Client: The target is a DUF1456 family protein from an unclassified Gilliamella, possibly just one domain of it: MLFIMQANKIFNNLLHLAGLVETLDVVVELMKKSGYEVSISQIRDWRRSKNSKNYRAVPDYALEVLFNYLFDLKKSNVKNVL

The starting binder is a nanobody, numbered sequentially along its chain: QVQLVETGGGLVQAGGSLRLSCVASGGTDGISQMGWFRQAPGKERDFVAGILLVVDLPYYQDSVKGRFTISRDNAKNTVYLQMNSLKPEDTAVYYCKAKRDFFARPPGGHDVWGRGTLVTVSS

Predicted complex (target, then binder):
């Protein structure tokens, strides 16, 4: 069976990997640092599945901001590798 | 494992200032966030301030914005909380917290708390 992951699922997984799922106010500040004004309500909607009543597709910039943060985390850990 | 030690607590008059320090030791690689929480008698532990270390991004509970400043010393594994314009409502035990990132070695680490430091603000 082939599974196709939707953008909102990717966003939710990025939040978990970044350790930000429990602190969405931090995600608001991270988006603001990157030049995007967003609300906690918008972030919650971006976590909903496609079949949800209040579904809203995550914008590309929100995925990019979280991915770049994760990339920065990975780079910061590389300094301890031989 | 990571250990956190808070210092700088004490008794201060309303309107005064204190600076809390949190020193992280014992394998600090892969810490992505550090922050401060506080617990007043009979209340739950509440968030105060935090910092995303890799992007140097501070964030604050609304009630302390403009009065408290979180900062770090990159060279010393230390995070500070500068508390100005203190009010009696700020009286609490203040706890330092460290959160490991996904890339930390060994993987699967958990959040670490300090022992706490008491701040008492008298009127």
């Amino acid at each position: 069976m082939l599974f196709i992951m939707q953008a909102n699922k990717i966003f939710n997984n990025l939040l978990h990997l970044a350790g930000l799922v429990e602190t969405l106010d931090v995600v608001v500040e991270l988006m603001k640092k990157s030049g995007y004004e967003v609300s906690i309500s918008q972030i919650r909607d971006w976590r909903r599945s496609k079949n949800s009543k209040n579904y809203r597709a995550v914008p590309d910039y929100a995925l990019e901001v979280l991915f770049n943060y994760l990339f920065d985390l990975k780079k910061s850990n590389v300094k301890n590798v031989l | 494992q990571v250990q956190l030690v808070e210092t700088g607590g004490g008794l201060v008059q309303a309107g005064g200032s204190l600076r809390l320090s949190c020193v992280a030791s014992g394998g600090t690689d892969g810490i992505s966030q550090m922050g401060w929480f506080r617990q007043a008698p009979g209340k739950e532990r509440d968030f105060v301030a935090g910092i995303l270390l890799v992007v140097d991004l501070p964030y604050y509970q609304d009630s302390v914005k403009g009065r408290f400043t979180i900062s770090r010393d990159n060279a010393k594994n230390t995070v500070y909380l500068q508390m100005n314009s203190l009010k009696p409502e700020d009286t609490a035990v203040y706890y330092c917290k460290a959160k490991r990132d996904f890339f930390a070695r060994p993987p699967g680490g958990h959040d670490v708390w300090g022992r706490g430091t008491l701040v008492t603000v008298s009127s």

Where do they meet?

Consultant: On a mostly helical surface, where target Leu17, Val26, Leu30, Tyr69, Leu70 and Leu73 offer hydrophobic contact among charged and polar neighbors. The nanobody mainly uses Leu52, Val54, Val55, Leu57 and Tyr59 in CDR2, and Lys99, Asp101, Phe102 and Phe103 in CDR3. All structures and binding effects here are computed estimates, not measurements.

Client: Could Tyr59His give the binder a tighter hold?

Consultant: No, the predicted hold stays similar. Histidine rests against target Val26 as tyrosine does, so a smaller ring seems sufficient. The starting design remains the parent sequence, the best so far, against which the next substitution is judged.

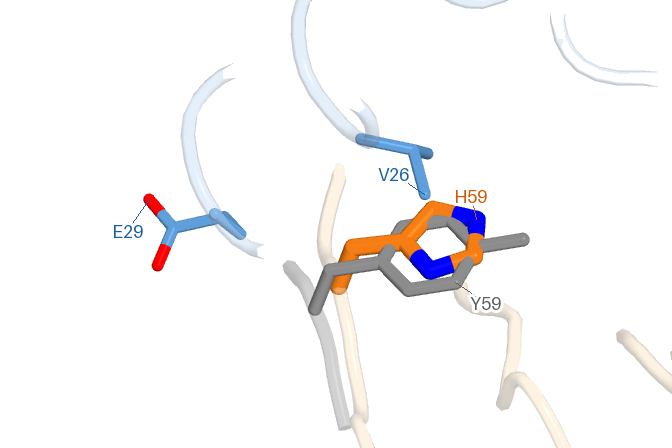
Tyr59His beside target Val26 and Glu29, with the old side chain gray, the new one orange and target residues blue. Dashes in these pictures mark polar contacts in a single prediction; the text follows the consensus of the predictions, so the two can differ.

Client: Does Leu52Val/Lys99Tyr/Phe103Ser leave binding intact?

Consultant: No, it is predicted to impair binding severely, leaving no reliable placement. In the parent sequence, Leu52 meets target Val26 and Tyr69, Lys99 meets Gly19, and Phe103 lies against Leu70, Leu73, Lys74 and Asn77. Shrinking two hydrophobic side chains plausibly costs contact, but no single substitution can be blamed.

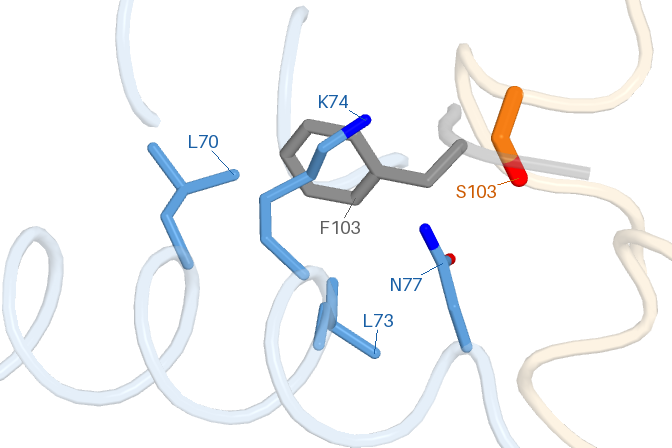
Phe103Ser with target Leu70, Leu73, Lys74 and Asn77.

Client: Which binds more strongly, Leu52Tyr/Leu57Asn/Phe103Trp or the parent sequence?

Consultant: The parent sequence, by a wide predicted margin; the variant's position is uncertain. Asparagine puts a polar group where Leu57 lies along target Glu29, Leu30 and Lys33, while the other two substitutions add bulk. Either could contribute.

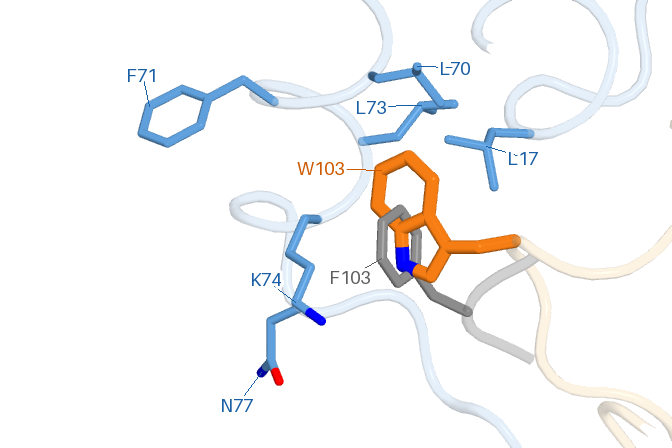
Phe103Trp with target Leu17, Leu70, Phe71, Leu73, Lys74 and Asn77.

Client: What is the expected outcome of Tyr59Leu?

Consultant: Much diminished binding is predicted, with no dependable docked structure. Since histidine is tolerated, the contact with target Val26 may favor a flat ring over a branched side chain.

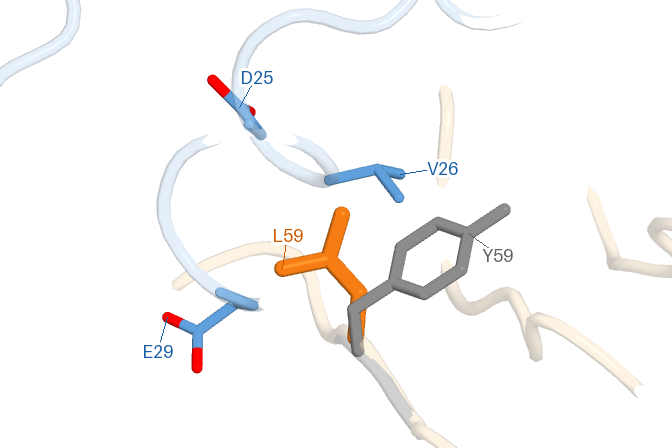
Tyr59Leu with target Asp25, Val26 and Glu29.

Client: Could Leu57His tighten the hold?

Consultant: No, the predicted hold is looser, and the placement doubtful. Leucine can cover target Leu30 and the carbon stems of Glu29 and Lys33, which a polar ring presumably does less well.

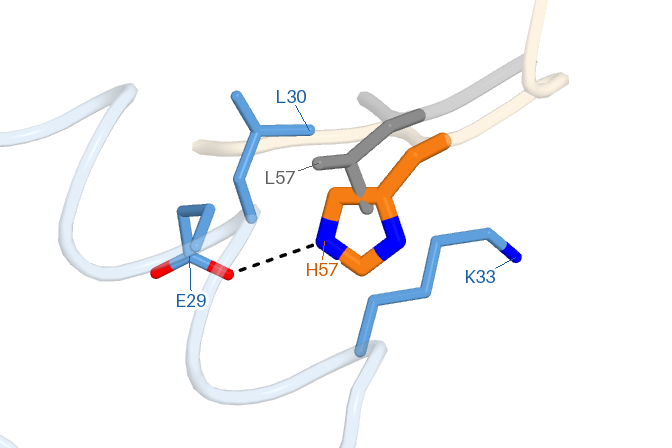
Leu57His with target Glu29, Leu30 and Lys33.

Client: Does Leu52Tyr/Val55Tyr preserve binding?

Consultant: Yes, predicted binding is essentially untouched. Tyr52 gives up target Tyr69 but keeps Val26, reaches Leu20, and hydrogen-bonds to Thr23 and the Gly19 backbone. Tyr55 keeps valine's contacts with target Lys33 and Tyr69, adding Leu30 and a hydrogen bond to Asp72. However, binder Leu57 loses target Glu29 and Lys33, and Phe103 loses Leu70, perhaps cancelling the gains. The parent sequence stays.

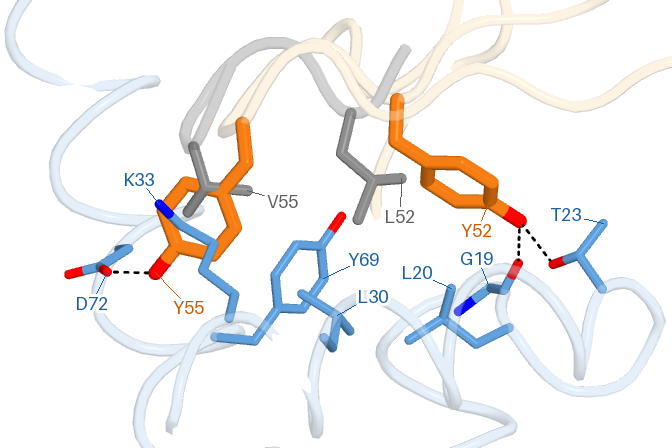
Leu52Tyr/Val55Tyr with target Gly19, Leu20, Thr23, Leu30, Lys33, Tyr69 and Asp72.

Client: How does Asp29Arg/Val55Glu rank against the parent sequence?

Consultant: The parent sequence is predicted to bind more strongly. Arg29 touches target Asn80 as aspartate does. Glu55 turns valine's contact with target Lys33 into a salt bridge, but sits near the like-charged Asp72, and binder Val54 loses target Tyr69 and Leu73. Repulsion and lost hydrophobic contact may outweigh the bridge, though neither substitution is isolated.

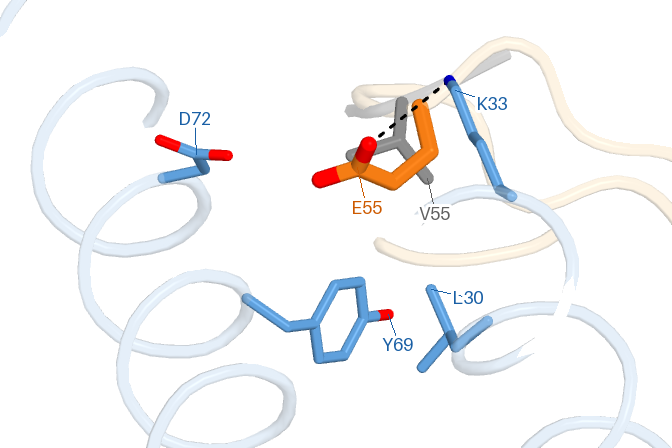
Val55Glu with target Leu30, Lys33, Tyr69 and Asp72.

Client: What should I expect from Val54Arg?

Consultant: The prediction is diminished binding, without a trustworthy placement. Valine nestles against target Tyr69, Asp72 and Leu73. Arginine could in principle pair with Asp72, but is likely too long and polar for this spot.

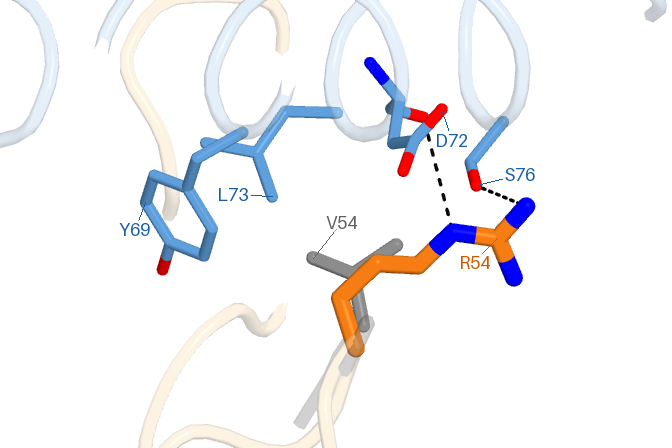
Val54Arg with target Tyr69, Asp72, Leu73 and Ser76.

Client: Could Asp29Thr/Tyr59Leu/Asp101Val give a firmer grip?

Consultant: No, the modelled grip is looser. Thr29 adds target Asn77 to its Asn80 contact, and Leu59 adds target Glu29 to Val26. Val101 keeps target Leu73, but its backbone now makes the hydrogen bond to Asn77 in place of aspartate's side chain. The binder shifts, and Phe102 loses target Leu17. Tyr59Leu is unfavorable alone, so the other two are hard to judge.

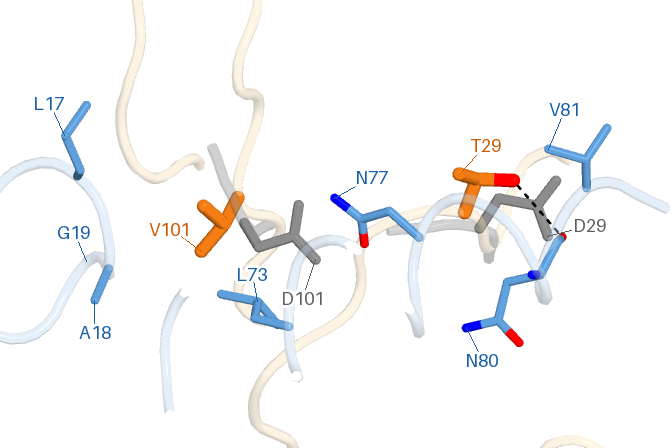
Asp101Val and Asp29Thr with target Leu17, Ala18, Gly19, Leu73, Asn77, Asn80 and Val81.

Client: Does Phe102Val leave binding intact?

Consultant: Yes, and it is predicted to improve it. Both side chains touch target Leu17, so the contacts don't explain the gain; a compact hydrophobe may simply fit more easily. This design becomes the parent sequence.

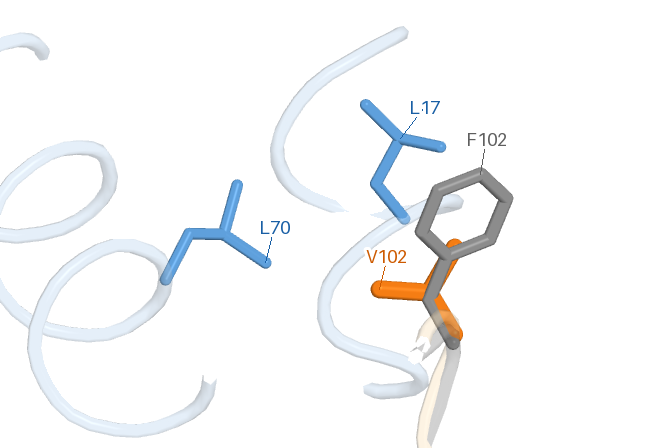
Phe102Val with target Leu17 and Leu70.

Client: Which is stronger, Leu52Phe/Lys99Leu or that parent sequence?

Consultant: The parent sequence, by far, in the predictions; the variant finds no convincing position. It places a ring by target Val26 and Tyr69 and removes a charge near Gly19. Tyrosine is accommodated at binder position 52 alongside Val55Tyr, so bulk alone is a doubtful explanation. Both designs replacing Lys99 fare badly, but both also replace Leu52.

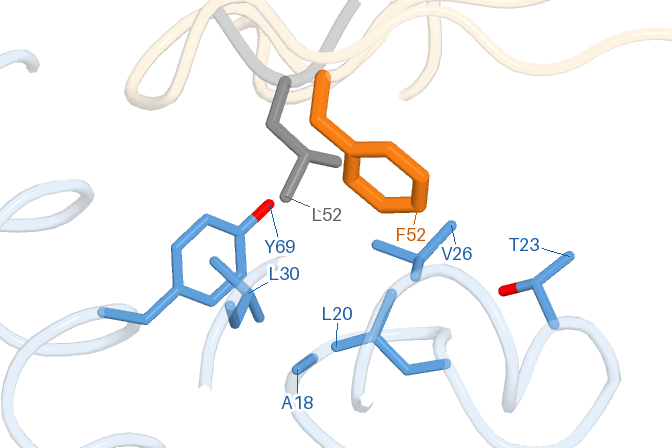
Leu52Phe with target Ala18, Leu20, Thr23, Val26, Leu30 and Tyr69.

Client: What is the expected outcome of Asp29Glu/Met34Val/Pro106Thr?

Consultant: Binding is predicted to improve. None of these positions has steady target contact in the parent sequence. Now binder Glu29 grazes target Asn80, Val34 grazes Leu82, and Thr106 stays clear. Elsewhere, binder Gln33 gains a hydrogen bond to the target's Gly19 backbone, Phe47 reaches Thr23 and Leu52 reaches Leu20, while Val55 loses Lys33. The benefit may be indirect, through loop positioning. All three substitutions carry forward.

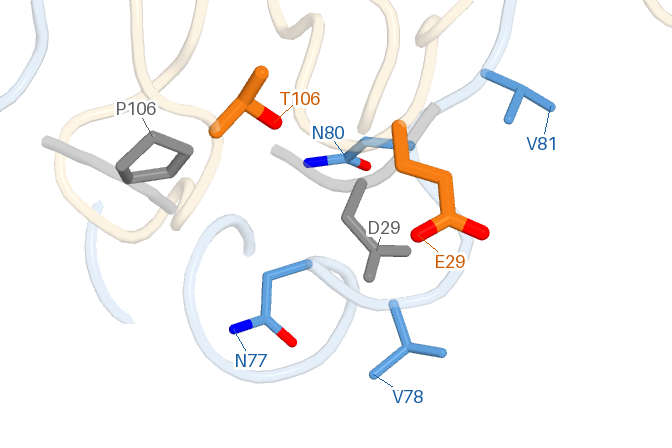
Asp29Glu and Pro106Thr with target Asn77, Val78, Asn80 and Val81.

Client: Could Gly30Asp/Ser32Glu/Asp101Leu strengthen the hold?

Consultant: No, a looser hold is predicted. Asp30, like glycine, only skims the target. Glu32 hydrogen-bonds to target Tyr69, which serine just brushes, and Leu101 adds Asn77 to its Leu73 contact. But the contacts just gained by binder Gln33, Phe47 and Leu52 disappear, which may cost more than the additions bring.

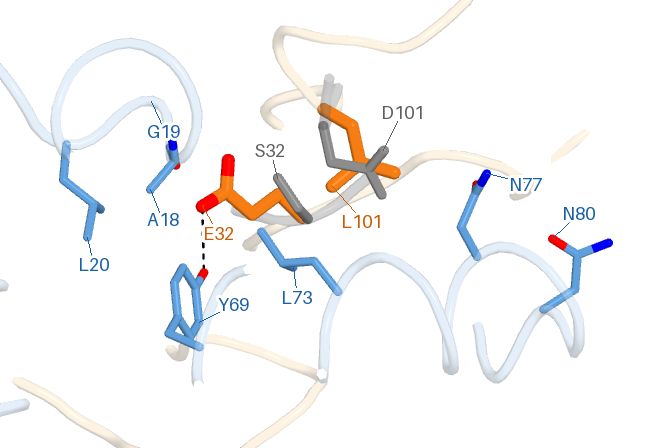
Ser32Glu and Asp101Leu with target Ala18, Gly19, Leu20, Tyr69, Leu73, Asn77 and Asn80.

Client: Does Tyr59Trp/Ala104Ser preserve binding?

Consultant: Yes, and predicted binding improves. Tyr59 by now covers target Asp25, Val26 and Glu29; tryptophan covers Thr23, Asp25 and Val26. Ser104 brushes target Asn77, where alanine has no steady contact, and binder Asp101 regains its hydrogen bond to Asn77. Binder Phe47 loses target Thr23, and Lys97 loses a salt bridge to Glu22. The result fits a preference for rings at 59, though serine may share the credit. Both substitutions join the parent sequence.

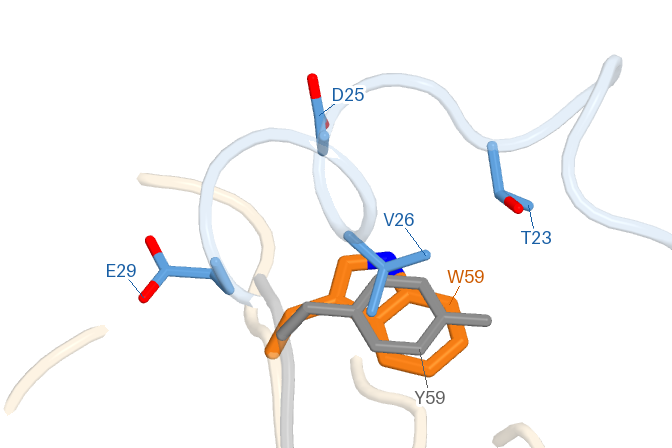
Tyr59Trp with target Thr23, Asp25, Val26 and Glu29.

Client: How does Ser32Gly/Leu53Phe/Leu57Ile rank against it?

Consultant: The parent sequence is predicted to bind far more strongly. Ile57 keeps leucine's contacts with target Glu29, Leu30 and Lys33. However, Gly32 loses serine's light touch on target Tyr69 and Leu73, and Phe53 loses leucine's contact with Leu82. Binder Gln33's hydrogen bond to target Gly19 also goes. Altered loop shape is a possible cause, but the individual effects are unresolved.

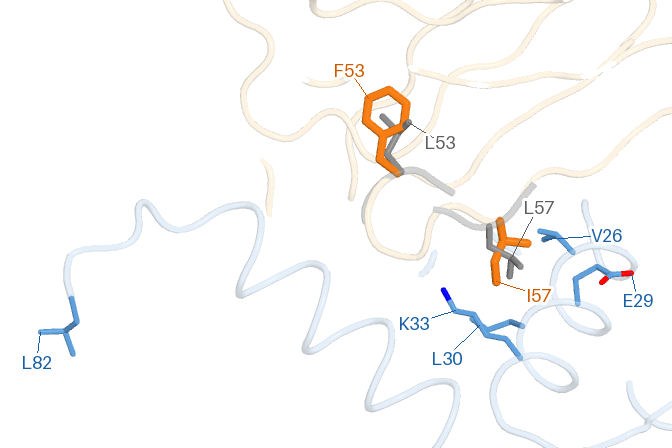
Leu57Ile and Leu53Phe with target Val26, Glu29, Leu30, Lys33 and Leu82.

Client: What is the expected outcome of Pro58His?

Consultant: Binding is predicted to weaken. Proline only grazes target Glu29, and histidine makes no steady contact. Yet binder Leu57 loses target Lys33 and Trp59 loses Asp25, suggesting that proline's rigid backbone positions its neighbors.

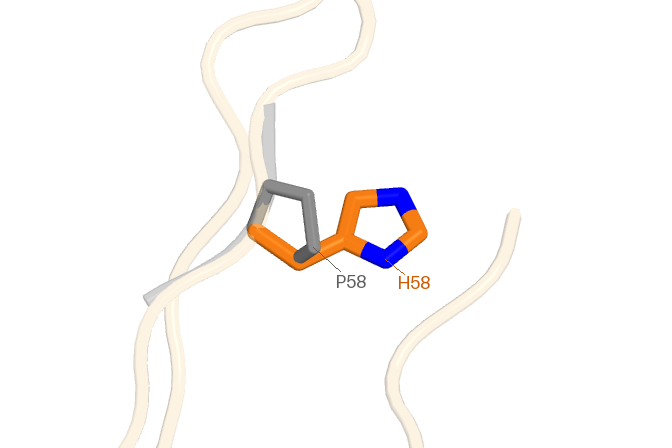
Pro58His, with no target residue close enough to be drawn.

Client: Which design is best overall?

Consultant: The one carrying Asp29Glu/Met34Val/Tyr59Trp/Phe102Val/Ala104Ser/Pro106Thr. It is predicted to bind far better than the starting design, with a confidently modelled interface.

Its sequence is: QVQLVETGGGLVQAGGSLRLSCVASGGTEGISQVGWFRQAPGKERDFVAGILLVVDLPWYQDSVKGRFTISRDNAKNTVYLQMNSLKPEDTAVYYCKAKRDVFSRTPGGHDVWGRGTLVTVSS

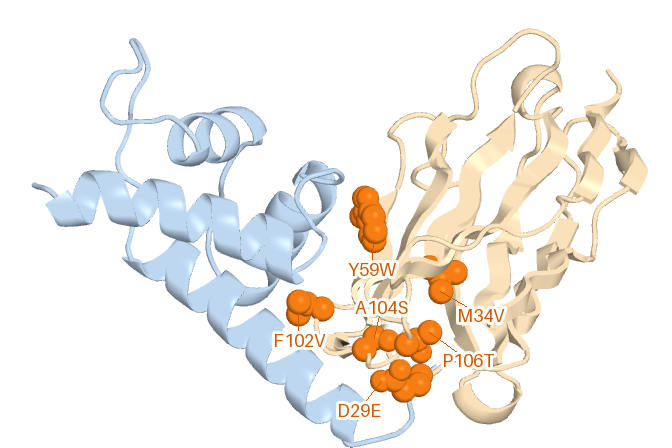
The whole final complex, with the target pale blue, the binder pale orange and side chains that differ from the start as orange spheres.

Client: So what does this target want from a binder?

Consultant: The predictions favor a largely hydrophobic CDR2: Leu52 against target Leu20, Val26 and Tyr69, compact Val54 by Tyr69 and Leu73, Val55 on Tyr69, and Leu57 across Glu29, Leu30 and Lys33. Paired tyrosines at 52 and 55 are tolerated without gain. Binder Pro58 appears to support the loop, and position 59 prefers a ring over target Val26, with tryptophan in the best design.

In CDR3, they favor valine over phenylalanine at 102, against target Leu17, and retain Phe103 against Leu70, Leu73, Lys74 and Asn77, although Phe103 is never varied alone. Hydrogen bonds from binder Gln33 to target Gly19 and from Asp101 to Asn77 complete the interface, with binder Thr28, Ile31 and Leu53 meeting target Leu82.

They argue against arginine at binder position 54, histidine at 57 or 58, leucine at 59 and, less certainly, glutamate at 55. New polar contacts appear to offer little when existing hydrophobic ones are lost.